The starting design is an 80-residue minibinder that lays its β-sheet against a glutathione S-transferase from Burkholderiales. No binder here has been made or tested; all structures and binding effects are computed.

Starting design: RERAYRRALRFVDDFARENDLRIDEIFLDARGNIWAFFSSPDGETNLFIFLSADDDDDSLSAHFFERKNGITRFYPERLR

Target: MLTFYTANTPNGHKIAIALQELELPHETRRVDLNAGEQHRAPFSEMSPNHKIPLLVDGGQAIFESGAILIHLADKVGRLLPAQGEERSRVLQWLFLQVAHIGPMLGQLWYFRHGTQEHNAQALERYEREVCRLYGVMEAQLQRSEWLADAQYSIADVATFPWLRSYHELGLDIAAWPAVQAWLARIEQRPAVLRALAAQQGA

Modelled complex:
Amino acid sequence: MLTFYTANTPNGHKIAIALQELELPHETRRVDLNAGEQHRAPFSEMSPNHKIPLLVDGGQAIFESGAILIHLADKVGRLLPAQGEERSRVLQWLFLQVAHIGPMLGQLWYFRHGTQEHNAQALERYEREVCRLYGVMEAQLQRSEWLADAQYSIADVATFPWLRSYHELGLDIAAWPAVQAWLARIEQRPAVLRALAAQQGA
Amino acid sequence: RERAYRRALRFVDDFARENDLRIDEIFLDARGNIWAFFSSPDGETNLFIFLSADDDDDSLSAHFFERKNGITRFYPERLR
């Protein structure tokens, strides 16, 4: 039995999408972040960082969205090659998402919407880095249909929920047409449609 | 296409009747997938079914989401 603890955030969307793409039966439970549920037992005991998403597979609790994605993909044998250079290529783009894209886009979002004070220096710094990261993605997607080349993978699943937030970040997606096309391809996938619809109200 | 759509609507009708469910809403998305929403007579259970036609053999793929007591259960099924 898979139990998925989530909220309506990009990191939660990664796992919701993966579960739909892999067609894995599961239960979904909402964590009310505004009420501070992430800081209370039993959730906080399974997720030491007090953050969603969290996956419980049988008796094993797994935190960190990247680790959850790898776990699910390896469990099914899809969206992540089992070995070799193809696996390494997926993992390099996955770690780019978790270590750079997520944190930097999150910082830009915070300084645009999450604070009471305008901080021009922080905004300029994070906007420049976010645009650089969109550019890295643009260059790759100009030469490849998917991030890790030949196949749609957990790298695409992890990155999509973050890059689709460009409106909130104050960015014009027309500057990155290959990213725009890639977003459109993923948005129209039945599994993605289901995952995002199911996350409404989570 | 048209035949798959009519079959999906018949499935929704039959499913509701067989499980004593009220059909709350049905709509077709731009991709031709059918979204069907149901509730139980006591109002404690909400069910959503996403239906899509397989192009190759007229079978339907159904993806079930059952919400009860704040927990949503998901399961896929291929229908013949």

The binder's fifth strand pairs, backbone to backbone, with the target strand running from H26 to R29. The sheet's face covers helical target residues, including Q20, P190, R194 and A198, and reaches loop residue E23. Each mutant is compared with the working design, initially this one, and every replacement is in the binder.

The first mutant carries F50N, F65M, I71L and F74M. F50 rests on target P190 and R194, F65 on Q20, R194 and A198, and I71 on E27 and R29. F74 covers target Q20, E23, L24 and H26, and its backbone bonds to H26. These replacements shift predicted binding very unfavorably, leaving no reliable pose. Losing so much flat aromatic surface is a plausible cause.

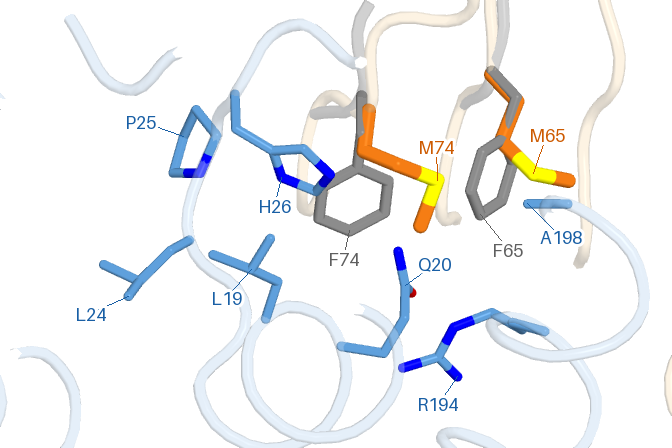
F74M and F65M overlaid on the earlier pose near target Q20, H26 and R194, with old side chains gray, new ones orange and target residues blue. These views use one predicted model apiece and draw its polar contacts as dashes; only those that persist from model to model count as bonds in the text.

Next come I71Y, T72N, R73D and P76Y, along the pairing strand. I71 lies against target E27 and R29, T72 backbone-bonds to T28, R73 forms a salt bridge with E27, and P76 touches E23. Against the working design, the computed outcome is strongly negative. The complex cannot be placed confidently. An aspartate facing target E27 may turn attraction into repulsion, though it is not tried alone.

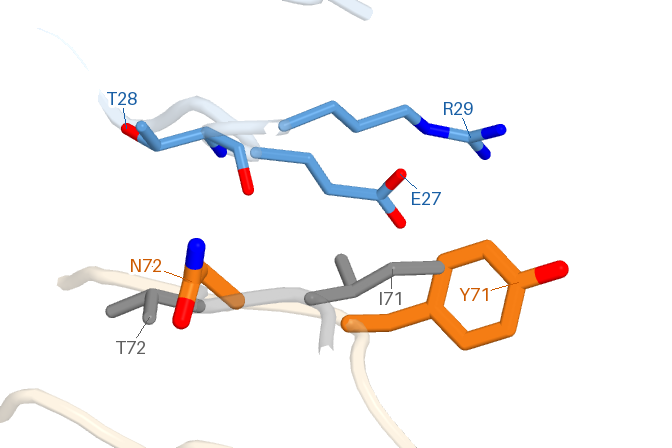
T72N and I71Y overlaid on the earlier pose beside target E27, T28 and R29.

F50L, F65L and F74V make aliphatic the rings covering target P190, R194, Q20 and L24. Our model estimates that this greatly diminishes binding, and it finds no dependable pose. Hydrophobicity alone seems insufficient; size and shape probably matter too.

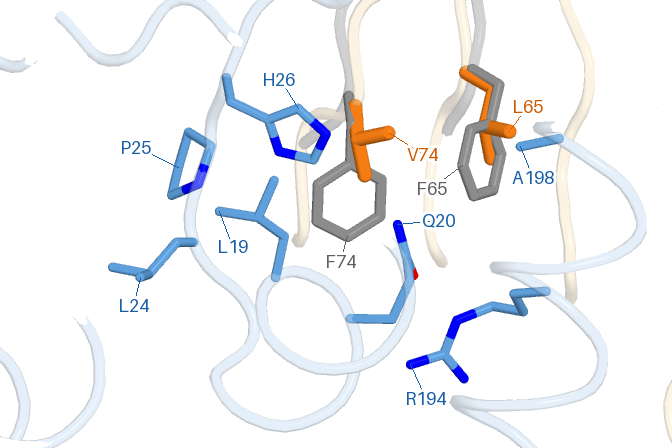
F74V and F65L overlaid on the earlier pose near target Q20, L24 and R194.

Another mutant combines R31N, G70S, T72S and P76L. R31 hydrogen-bonds to target Q188, G70 grazes T28, T72 pairs with T28, and P76 touches E23. The modelled binder probably holds the target less tightly. Strand pairing survives and L76 adds target P25, but N31 hardly reaches Q188, and binder H63 loses its bond to target R194. Those polar losses may outweigh the added packing.

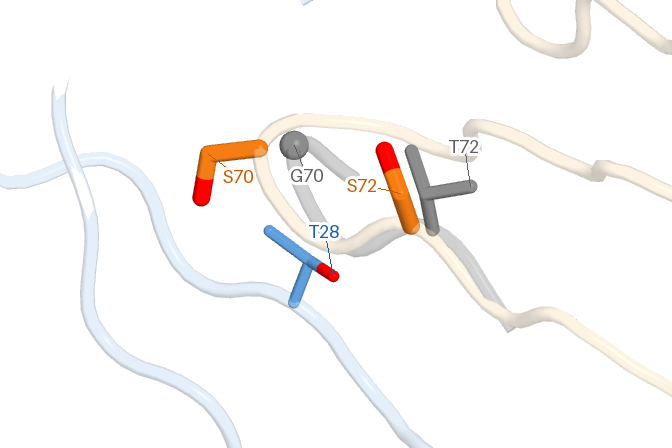
T72S and G70S beside target T28.

F65H alone replaces the ring lying on target Q20, R194 and A198. The change is predicted to hurt binding. H65 hydrogen-bonds to Q20 and stays on R194 but leaves A198, while binder F48 settles onto target A197 and A198. These contacts do not readily explain the loss.

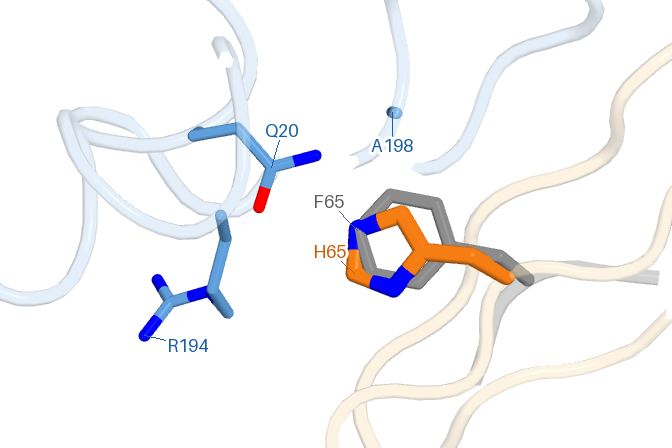
F65H among target Q20, R194 and A198.

F15Y, S52Q, H63Y and R78H follow. Of the old residues, only H63 steadily engages the target, bonding to E23 and R194. Placed in the working design, the set shifts predicted binding favorably and is carried forward. Y63 bonds to target E23 and lies against both E23 and R194, and Q52 reaches P190. Y15 and H78 make no lasting contact, and binder R73 loses its salt bridge. Broader packing may explain the gain, but no replacement is isolated.

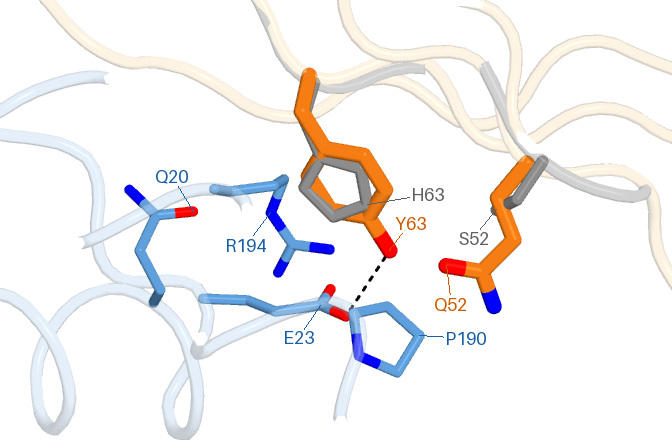
H63Y and S52Q near target E23, P190 and R194.

F48Y, Y63L and R67M alter the tyrosine spanning target E23 and R194, plus residues that brush A197 (F48) and A202 (R67). The computed result is sharply negative for binding, with no trustworthy pose. Leucine offers neither ring nor hydroxyl at position 63, which may contribute.

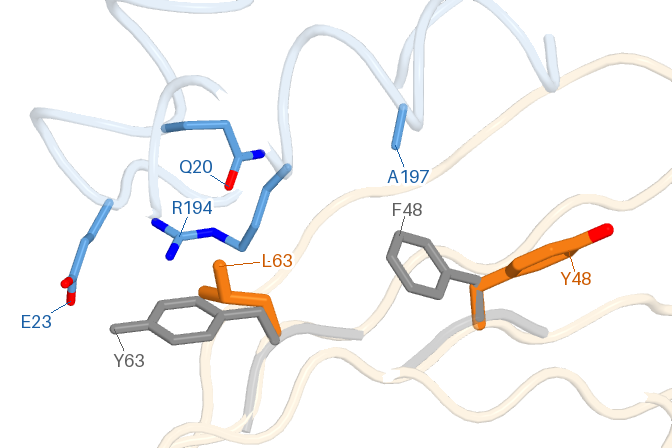
F48Y and Y63L overlaid on the earlier pose near target E23, R194 and A197.

In F48S, Q52L and Y63F, the old residues respectively skim target A197, rest on P190, and bridge E23 and R194. Our model estimates little change in binding, and the working design stays. S48 loses contact, while L52 and F63 preserve the packing. Binder H78 now bonds to target E23 and W35 reaches R194, perhaps compensating for the missing hydroxyl.

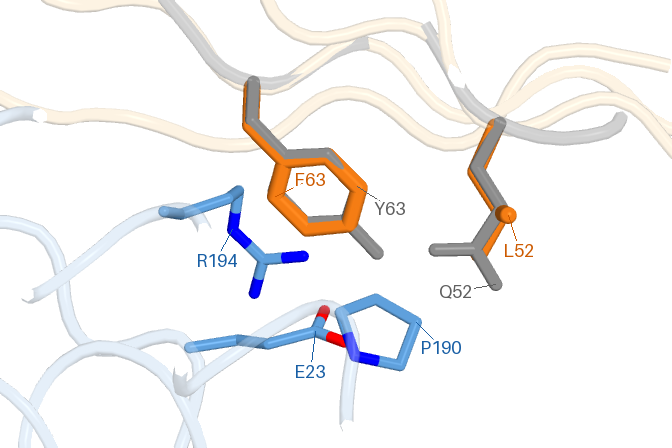
Y63F and Q52L near target E23, P190 and R194.

D29N, T72E, R73V and F74R come next. Binder D29 barely meets target L193, while the other positions line the target strand at T28, E27 and H26. The predicted binding is probably far weaker, and no pose is convincing. Charges at 72 and 74, and a valine at 73, may together unsettle the paired edge.

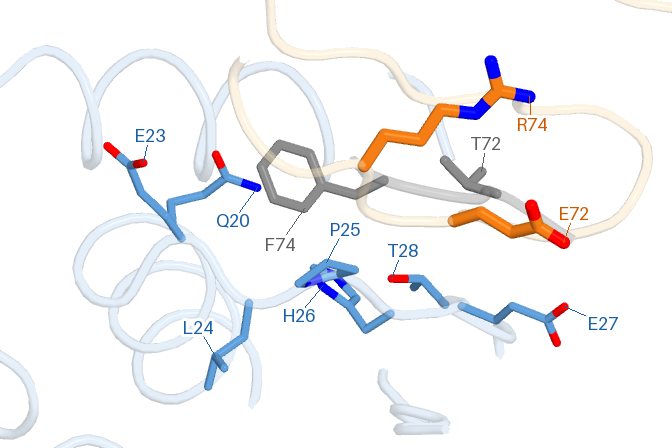
F74R and T72E overlaid on the earlier pose along target E23, H26 and T28.

R31S, I71N and F74Y change the residues on target Q188, on E27 and R29, and around L24, respectively. The combination badly hurts predicted binding, and the pose becomes uncertain. Tyrosine keeps the ring, so either its hydroxyl fits poorly or the shorter side chains at 31 and 71 give up too much.

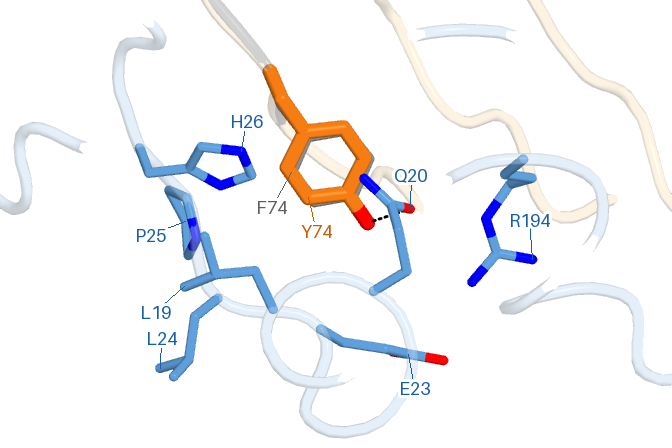
F74Y near target Q20, L24 and H26.

With N33I, F65Q, R67Q and R73N, light contacts to target L193 (N33) and A202 (R67) change alongside F65's packing around R194 and R73's on E27. Modelled binding shifts very unfavorably, without a credible pose. Losing the ring at 65 is one candidate cause among several.

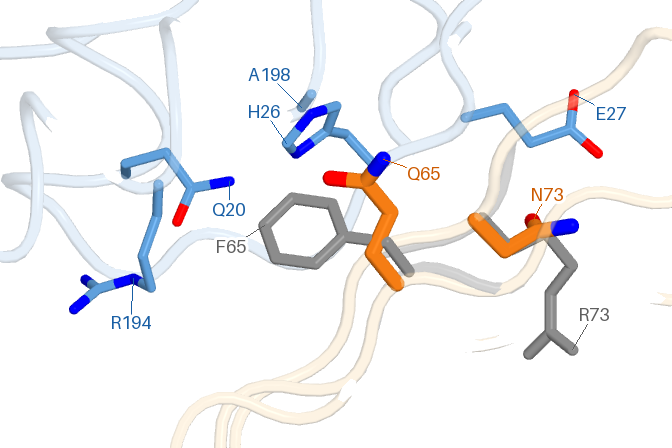
F65Q and R73N near target Q20, E27 and R194.

F65H returns, again replacing the ring on target Q20, R194 and A198, now in a design containing Y63 and Q52. The computed outcome is positive for binding, and this becomes the working design. As before, H65 bonds to target Q20 and binder F48 covers A197 and A198; R73 also regains its salt bridge with target E27. Similar local contacts accompany opposite results, so histidine's value may depend on its neighbors, perhaps Y63.

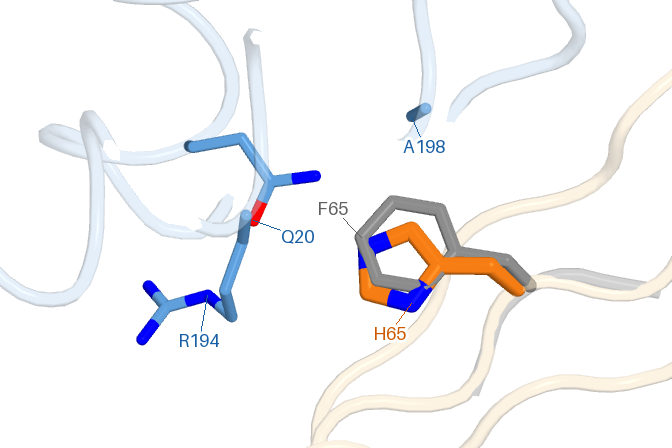
F65H beside target Q20, R194 and A198.

T72I changes a residue that pairs with target T28 through its backbone. Our model estimates essentially unchanged binding, so it is not kept. I72 preserves the pairing, as a β-branched residue well might, and adds a contact with target A202 that seems worth little alone.

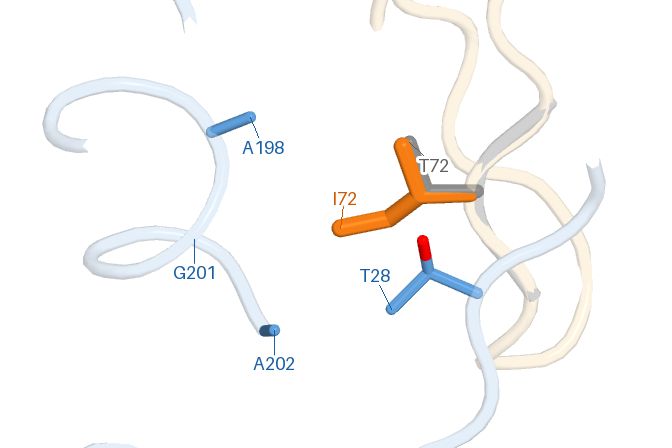
T72I near target T28 and A202.

Next are Y5R, R67T, F74S and P76V. Y5 has no steady target contact, R67 now bonds to the backbone of target G201, F74 covers the patch around L24, and P76 touches E23. The modelled binder probably binds less tightly. V76 stays on target E23 and S74 still pairs with H26, but the ring's wider packing and the G201 bond disappear, and binder H65 loses target Q20 and R194. The ring at 74 may help seat its neighbor.

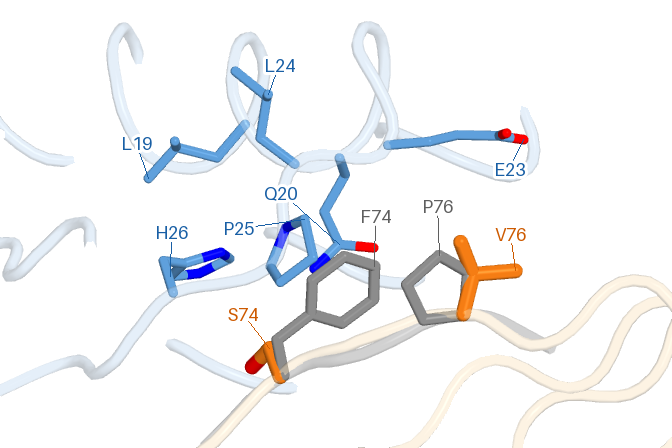
F74S and P76V near target Q20, E23 and H26.

E25R, T72I and H78Y involve a binder residue with no steady contact (E25), the partner of target T28, and a histidine now bonded to target E23. The change helps predicted binding and is adopted. Y78 both bonds to and packs against target E23, I72 reaches A202, and binder R25 stays unengaged, while R73's salt bridge lapses. Since T72I alone was neutral, Y78 is a plausible contributor, though not an isolated one.

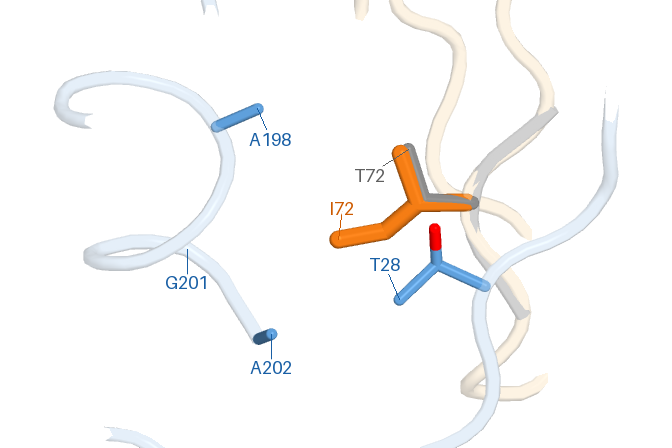
T72I beside target T28, G201 and A202.

R31S, Y63N and I72V shorten the residues on target Q188, on E23 and R194, and on A202. In the working design, they shift predicted binding steeply downward. S31 scarcely touches Q188, N63 keeps only R194, and V72 retains its pairing but loses A202. Binder Y78 also leaves target E23. Uncovering E23 probably matters, and R73's restored salt bridge does not compensate.

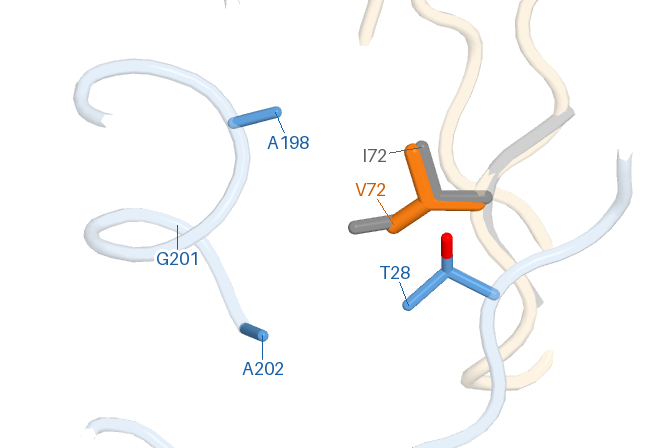
I72V near target T28 and A202.

P41A and D55E change loop residues without steady target contacts, and the accompanying R67S replaces the arginine bonded to target G201. The computed outcome is flat for binding, and the mutant is not kept. None of the new residues engages the target, suggesting that the G201 bond is dispensable.

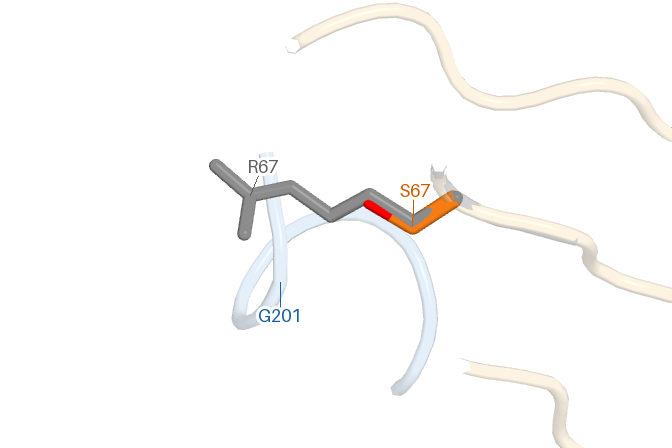
R67S near target G201.

The best design carries F15Y, E25R, S52Q, H63Y, F65H, T72I and R78Y. Its modelled interface is confident, and its predicted binding is far better than the start's.

Final design: RERAYRRALRFVDDYARENDLRIDRIFLDARGNIWAFFSSPDGETNLFIFLQADDDDDSLSAYFHERKNGIIRFYPEYLR

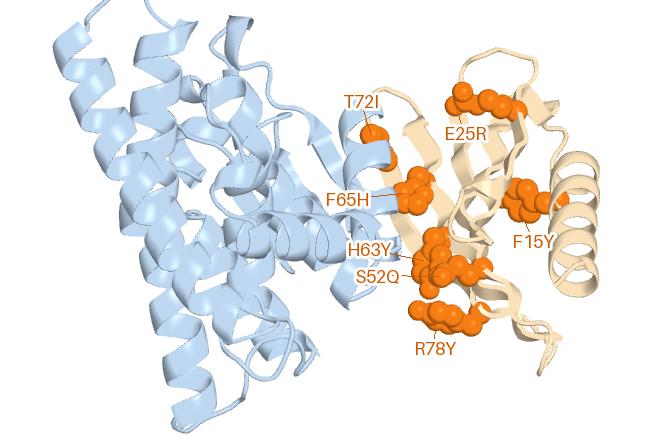
The final complex, with the target pale blue, the binder pale orange and side chains differing from the start as orange spheres.

For this target, the predictions favor a binder strand paired with target H26 and T28 through positions 74 and 72. Phenylalanine is preferred at 74, while 72 accepts threonine or isoleucine. Binder I71 and R73 cover target E27, although the salt bridge appears optional. Over the target's helices, the favored surface is aromatic: W35 on L193 and A197, F50 on P190 and R194, and a ring at 65, where histidine bonded to Q20 helps only in the later background. Binder Q52 adds packing on target P190. Around target E23, the predictions favor rings at 63 and 78 with a hydrogen-bond donor available, and at Q188 the long reach of binder R31. They discourage swapping interface rings for small or aliphatic side chains, shortening R31, or placing an acid opposite target E27, though these warnings all come from combined replacements.